Tuning a Minibinder Against an XRE Family Regulator

A tryptophan sits on a loop of our target, an XRE family transcriptional regulator from Coriobacteriia, beside a surface rich in methionines. We will follow mutations in a 73-residue minibinder modelled against this site. Structures and binding effects alike are computed, not measured.

The target sequence: MAIKDVLPRLRRERGLTQEDLAKKLFITRQAVSRWETGETAPGIDMTKLIAVTLDVPVTELLEMPEHYCQSCGMMFTAPDQHGHEADGTEVEDFCRWCYDDGAYTYETTMEDMIEDCAPRMAEAMGWTVDESASLLGAVLPTLKRWKKSR

The starting binder: DLEKEKKKVKKLAYEYADYLVNEEGLDKEKAKKKLKEFEEYIERVSTSNPFLIVWAYMRIIRQLKKLAKKEKQ

In silico complex, binder last:
Amino acid sequence: MAIKDVLPRLRRERGLTQEDLAKKLFITRQAVSRWETGETAPGIDMTKLIAVTLDVPVTELLEMPEHYCQSCGMMFTAPDQHGHEADGTEVEDFCRWCYDDGAYTYETTMEDMIEDCAPRMAEAMGWTVDESASLLGAVLPTLKRWKKSR
Amino acid sequence: DLEKEKKKVKKLAYEYADYLVNEEGLDKEKAKKKLKEFEEYIERVSTSNPFLIVWAYMRIIRQLKKLAKKEKQ
């Protein structure tokens, strides 16, 4: 779902007018209106600020499918991409590259994962490394594997 | 354009795999096997959502780097 499809609902659920939200974000009401009509979309840093302001995971503001790997964020496009428990039971929440045979396939920290991935995302998206690290730092902590880090 | 994005990330993945093979000791046949799995994933992508492809690209690079690290040990 695009931000134009979710932002009006999320805003109204919190009792905010477009002007109220704009004040919290330090922008004009017209900028919020353009997002909600789909005329423009916020950049990644603004998307993160919206998520914090509305107290929602940033993934609710991104155009993501309903299901993605709770370790790496990979979005599922086919059933054979899921991992399995040791008894062969399919695991809905993890891809087979992160979790298989009843265990995570690799050990790392979230921080090392961001450091490894941000340059790759930057190359693929045409973004800066800092912008890419900012998105990964917003997305990964919302995933089940990383939620209980200190 | 979805096919253009698929082509871009495939090229980037092969270039990085070549780097790891040539400079970091990654086994060429293990790299080929992983890249085939990645290509099969990419071929099944039917939407133009850039995150589907970009996340897959980040994933394959991490897998290849880990394989290269193990072979140095």
């Amino acid at each position: 779902m695009a931000i134009k499809d979710v932002l009006p609902r999320l805003r109204r659920e919190r009792g905010l007018t477009q002007e109220d939200l704009a004040k919290k974000l330090f922008i004009t009401r017209q900028a919020v209106s353009r997002w909600e009509t789909g005329e423009t979309a916020p950049g990644i840093d603004m998307t993160k600020l919206i998520a914090v302001t509305l107290d929602v995971p940033v993934t609710e503001l991104l155009e993501m499918p309903e299901h993605y790997c709770q370790s790496c964020g990979m979005m599922f496009t086919a059933p054979d991409q899921h991992g399995h428990e040791a008894d062969g039971t399919e695991v809905e929440d993890f891809c087979r590259w992160c979790y298989d045979d009843g265990a995570y396939t690799y050990e790392t920290t979230m921080e090392d994962m961001i450091e490894d991935c941000a340059p790759r995302m930057a190359e693929a998206m045409g973004w800066t490394v800092d912008e890419s690290a900012s998105l990964l730092g917003a997305v990964l902590p919302t995933l089940k594997r990383w939620k209980k880090s200190r | 354009d979805l096919e253009k994005e698929k082509k871009k990330v495939k090229k980037l993945a092969y270039e990085y795999a070549d780097y790891l093979v040539n400079e970091e000791g990654l086994d060429k046949e293990k790299a080929k096997k992983k890249l085939k799995e990645f290509e099969e994933y990419i071929e099944r992508v039917s939407t133009s959502n850039p995150f589907l492809i970009v996340w897959a690209y980040m994933r394959i690079i991490r897998q290849l780097k880990k394989l290269a690290k193990k072979e140095k040990q």

That tryptophan is the target's Trp97. The binder's third helix supplies most of the starting interface, with help from its first two. Each design is compared with the baseline, the best binder so far, beginning with this one.

What happens with F51I, early in the third helix, where the binder's Phe51 rests against target Met125, Trp127 and Leu135? The design is predicted to bind more weakly, so Phe51 stays. No reliable pose emerges to explain why, though isoleucine, which branches close to the backbone, may be the wrong shape for this nonpolar patch.

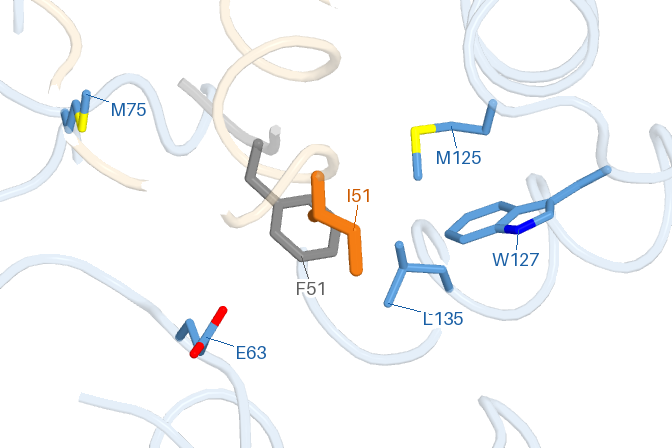
F51I near target Met125, Trp127 and Leu135, with the old side chain gray, the new one orange and target residues blue. The close-ups each come from a single predicted structure, whose polar contacts are dashed; the text follows the consensus of the predictions, so the two can differ.

How about L52F/Y57L in the same helix, where Leu52 touches target Pro65 and Met75, and Tyr57 touches target Arg120 and Ala124? The modelled interaction is essentially unchanged, and neither mutation is kept. Phe52 has the same partners as leucine, while Leu57 retains only Arg120. Both positions may be tolerant, or their effects may cancel.

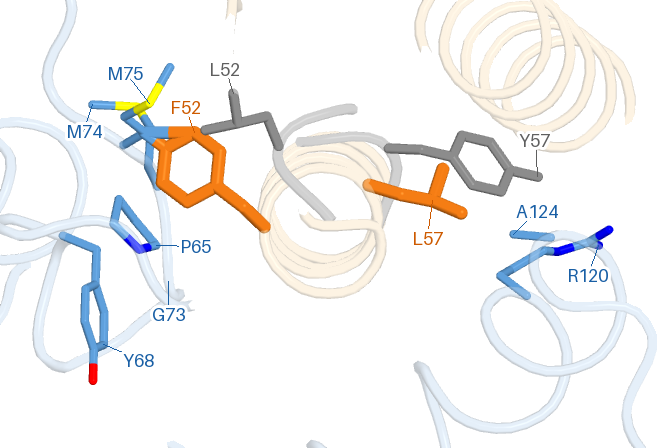
L52F/Y57L with target Pro65, Met75, Arg120 and Ala124.

Farther along, the binder's Ile61 leans on target Arg120. What does I61W do? This design is predicted to bind more tightly and becomes the baseline. Trp61 lies against both Asp116 and Arg120 of the target, while binder Tyr16 loses touch with Arg120. Charged side chains have nonpolar stems, and a broad ring probably covers them better.

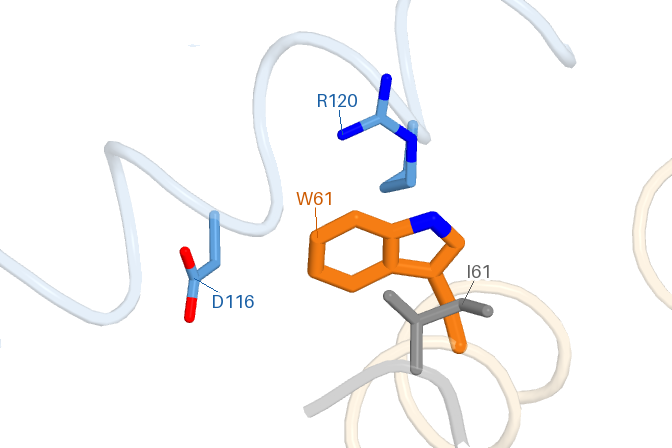
I61W beside target Asp116 and Arg120.

In the second helix, binder Arg44 touches target Thr77 and forms a salt bridge with Asp80. Does R44T make a difference? Predicted binding stays about level, and Arg44 remains. Thr44 gives up the bridge but hydrogen-bonds to Thr77, possibly an even trade.

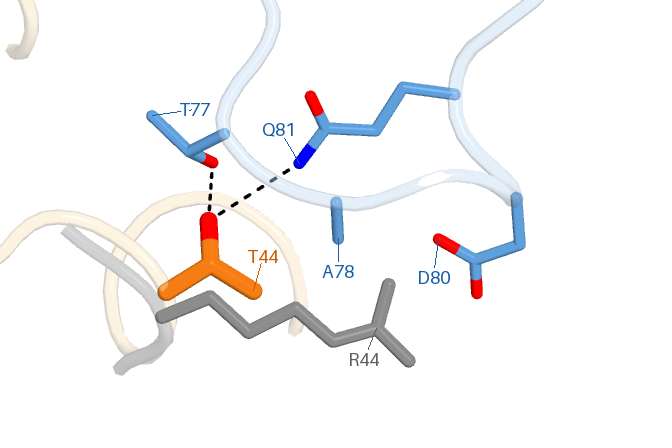
R44T with target Thr77 and Asp80.

Late in the third helix, binder Lys66 hydrogen-bonds to the backbone of target Thr105. What follows from K66R? The modelled interaction gets stronger, and Arg66 joins the baseline. It settles against target Tyr106, as does binder Arg62, which loses its salt bridge to target Asp116. Arginine's flat, positive tip may suit the aromatic ring better than lysine's amine does.

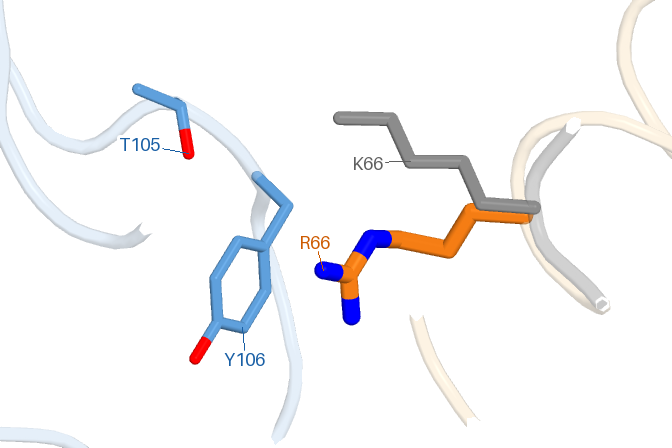
K66R beside target Thr105 and Tyr106.

Tyr16, in the binder's first helix, now has no consistent partner on the target. What should we expect from Y16E? The design is predicted to bind much more weakly and is dropped. Glu16 gains a salt bridge with target Arg120, but losses elsewhere include the hydrogen bond from binder Tyr57 to target Glu123. Perhaps the charge disturbs this neighbourhood, or tyrosine supports the binder's own fold.

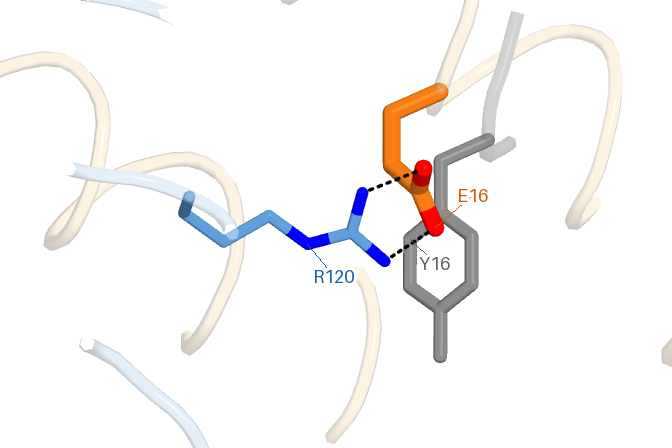
Y16E with target Arg120.

The binder's Trp55, in the third helix, reaches target Cys72, Gly73, Leu136, Val139 and Leu140. How does W55M fare? The modelled interaction gets weaker, so tryptophan stays. Met55 keeps only Cys72, and binder Phe51 loses target Met125 and Trp127. A slender chain apparently cannot fill the space that the double ring spans.

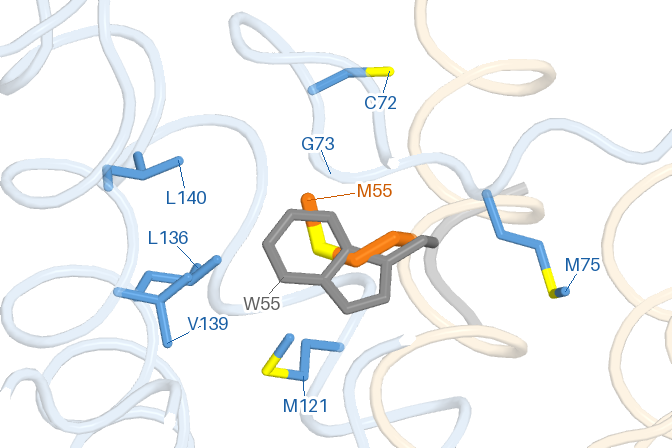
W55M among target Cys72, Gly73, Leu136, Val139 and Leu140.

What about W61V/R66K, with the binder's Trp61 lying on target Asp116 and Arg120, and its Arg66 on target Tyr106? Much weaker binding is predicted, and the baseline holds. The binder cannot be placed with confidence, so its contacts are unknown. Both earlier gains are removed together, and we cannot divide the loss between them.

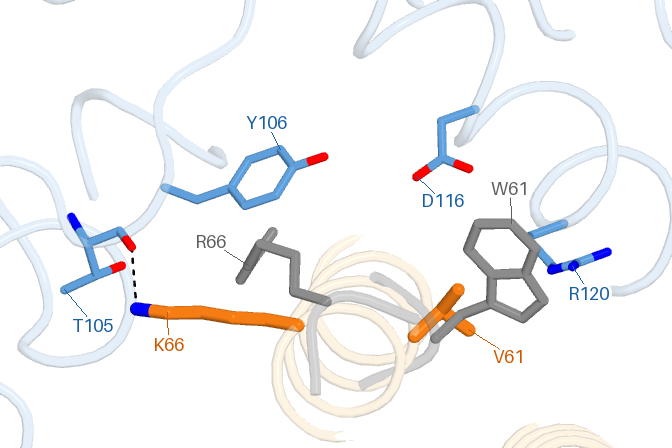
W61V/R66K with target Thr105, Tyr106, Asp116 and Arg120.

And if W61Y puts a different ring where binder Trp61 meets target Asp116 and Arg120? This design is predicted to bind more weakly, leaving Trp61 in place. Tyr61 touches both residues and adds a hydrogen bond to Asp116, while binder Tyr57 loses its bond to target Glu123. Ring area seems to matter more here than an added polar contact.

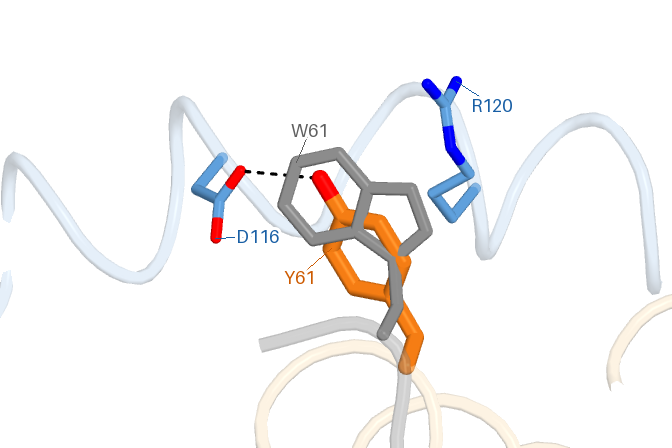
W61Y beside target Asp116 and Arg120.

In this baseline, binder Phe51 contacts target Leu62, Met121, Met125, Trp127 and Leu135. Where does F51L leave us? The modelled interaction hardly changes, and Phe51 is retained. Leu51 touches just Met125 and Leu135, which appears sufficient. Leucine and isoleucine are the same size, so their different results suggest that shape or helix preference matters, although their baselines differ.

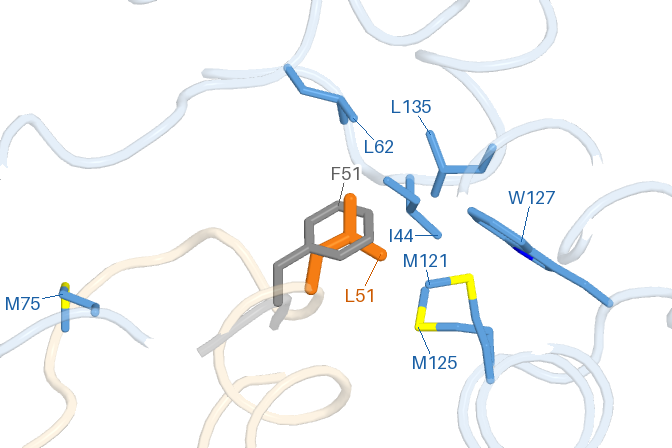
F51L among target Leu62, Met121, Met125, Trp127 and Leu135.

Binder Leu52 currently touches target Met75, and binder Arg66 touches target Tyr106. What comes of L52F/R66E? The modelled interaction gets far weaker, and both mutations are discarded. Phe52 adds target Pro65, and Glu66 stays on Tyr106 with a new hydrogen bond, so the local contacts do not explain the drop. Charge reversal is a plausible cause, since L52F appeared earlier in a design that changed little, but neither mutation is tested alone.

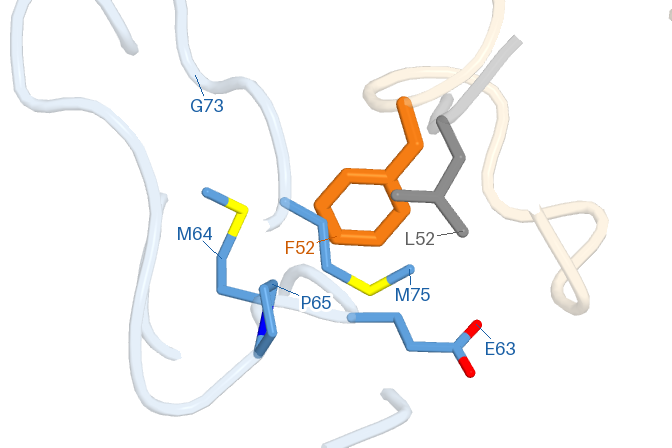
L52F with target Pro65 and Met75.

Lys8, in the binder's first helix, touches target Ala124 and hydrogen-bonds to the backbone there and at Glu123. Binder Asn49, in a loop, bonds to the backbone of target Glu63. What does K8R/N49G bring? Predicted binding is much the same, so the baseline stands. Arg8 preserves the backbone bonds, while Gly49 only grazes Glu63. The loop's hydrogen bond may be dispensable, or other changes may compensate.

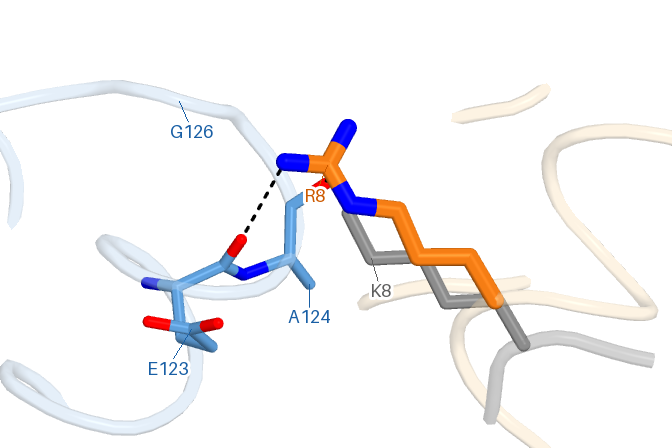
K8R near target Glu123 and Ala124.

Back in the third helix, binder Arg62 hydrogen-bonds to target Tyr106 and lies against it, Met113, Asp116 and Cys117. What is the effect of R62K? The design is predicted to bind far more weakly and is set aside. Lys62 makes a salt bridge with Asp116 and keeps Cys117, but loses Tyr106 and Met113. Reaching those side chains probably matters more than pairing charges.

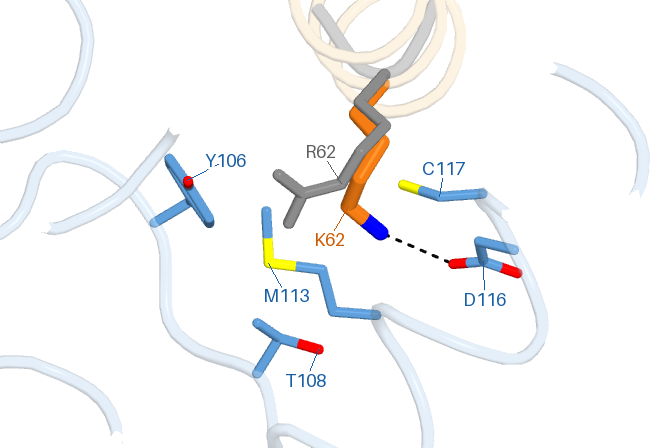
R62K among target Tyr106, Met113, Asp116 and Cys117.

K34E/R62I replaces that same arginine along with Lys34, a second-helix binder residue that only brushes target Trp97. Which way does this go? The modelled interaction gets stronger, and both mutations enter the baseline. Ile62 nestles against target Tyr106, Met113 and Cys117, while Glu34 still scarcely meets Trp97. A nonpolar side chain plausibly suits the patch around Met113, though neither mutation can take the credit alone.

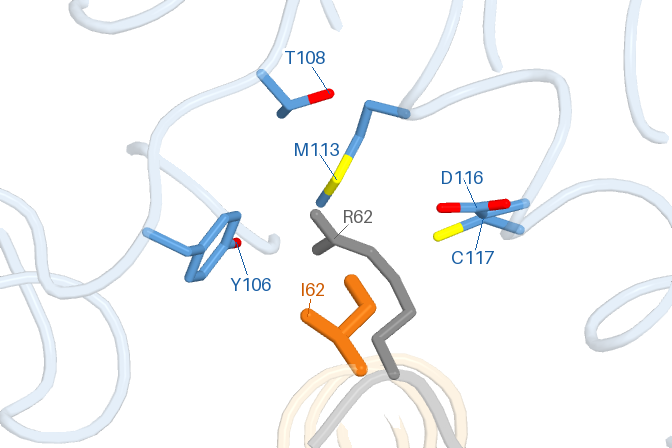
R62I among target Tyr106, Met113, Asp116 and Cys117.

Binder Trp55 now touches target Met64, Gly73, Met121, Leu135, Leu136 and Val139. What does W55M do in this setting? It is predicted to bind much more weakly and is not kept. Met55 reaches only Gly73, and binder Phe51 again leaves target Met125 and Trp127. The large ring may help seat its neighbour as well as fill its own pocket.

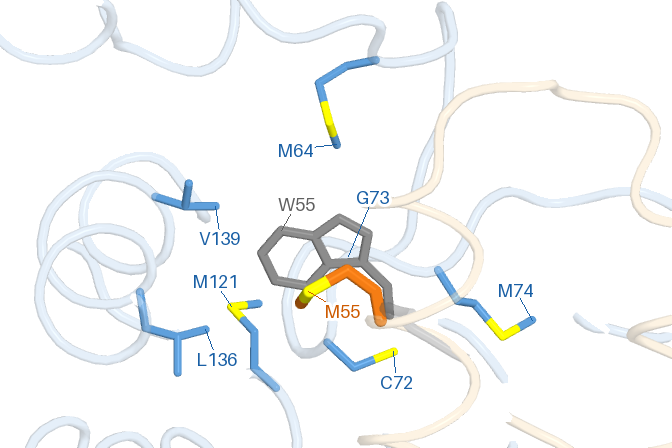
W55M with target Met64, Gly73, Met121, Leu136 and Val139.

The binder's Gln63, also in the third helix, rests on target Trp97. How does Q63S turn out? The modelled interaction gets much weaker, so Gln63 stays. Ser63 hardly reaches the ring, and binder Phe51, Trp55 and Ala56 also lose contacts. Glutamine's length likely lets it brace the helix against Trp97.

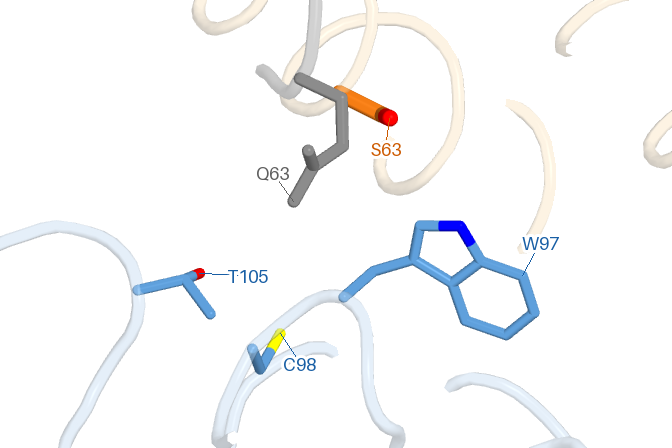
Q63S near target Trp97, Cys98 and Thr105.

How do two familiar mutations behave together in Y16E/W55M, with binder Tyr16 lacking a steady partner and Trp55 in its nonpolar pocket? The pair is predicted to bind far more weakly, and the baseline is unchanged. Glu16 bridges to target Arg120 but sits near the like charge of Glu123, while Met55 retains only target Gly73. W55M alone causes a large predicted loss on this baseline, so the share due to Y16E is unclear.

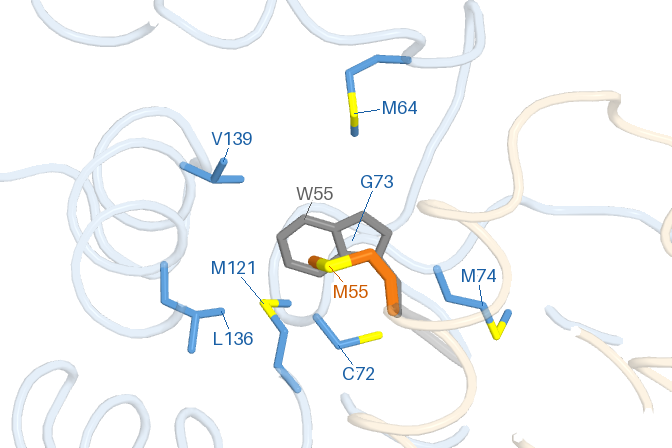
The W55M mutation of Y16E/W55M, with target Met64, Gly73, Met121 and Leu136.

What if W55L puts leucine where binder Trp55 spans the target's pocket from Met64 to Val139? The modelled interaction gets weaker, and Trp55 is retained. Leu55 touches only target Gly73, and binder Phe51 once more loses target Met125 and Trp127. Leucine too seems undersized, though the contacts do not explain why it costs less than methionine on this baseline.

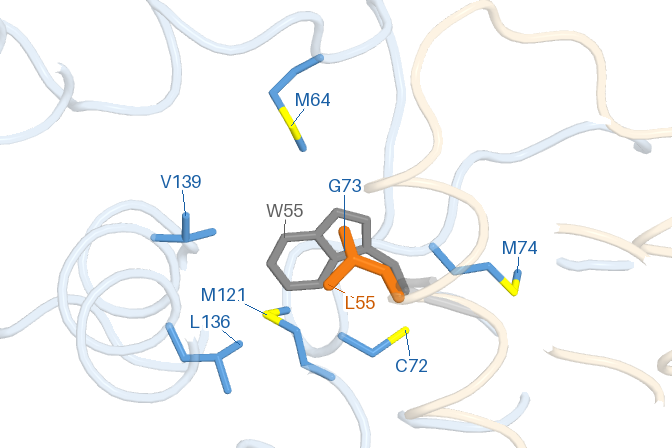
W55L among target Met64, Gly73, Met121, Leu136 and Val139.

The best design overall carries K34E/I61W/R62I/K66R. It is predicted to bind much more tightly than the starting binder, and its interface is modelled with confidence.

Its sequence: DLEKEKKKVKKLAYEYADYLVNEEGLDKEKAKKELKEFEEYIERVSTSNPFLIVWAYMRIWIQLKRLAKKEKQ

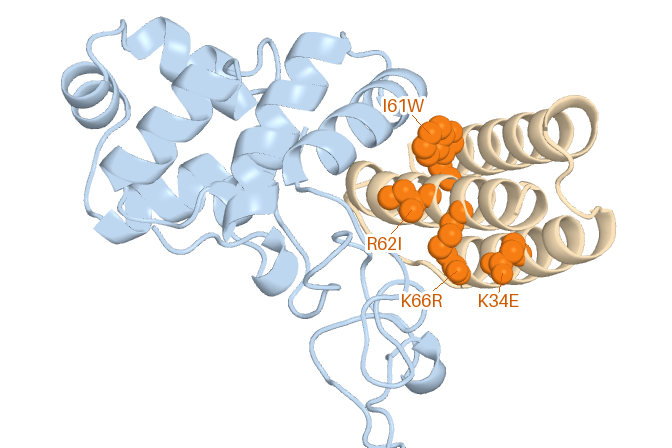
The final complex, with the target pale blue, the binder pale orange and side chains that differ from the start as orange spheres.

So what does this target want from a binder? The predictions favor a third helix that covers its nonpolar surface with well-fitted side chains. Binder position 55 needs tryptophan, among the residues tried, for the pocket around target Met121, Leu136 and Val139. Position 51 takes phenylalanine or leucine against target Met125 and Leu135. Position 61 does best with tryptophan across target Asp116 and Arg120, position 63 with glutamine on target Trp97, and position 66 with arginine on target Tyr106. Position 62 appears to need contact with target Tyr106 and Met113, which isoleucine, tested only alongside Glu34, provides. Binder positions 8, 44, 49, 52 and 57 look more forgiving, although most were changed only in pairs.

The predictions disfavor smaller side chains at binder positions 55, 61 and 63, isoleucine at 51, lysine at 62, and glutamate at 16 and possibly 66. Several designs gain a salt bridge or hydrogen bond and are still predicted to bind more weakly, so on this surface a new polar contact seems a poor exchange for lost packing.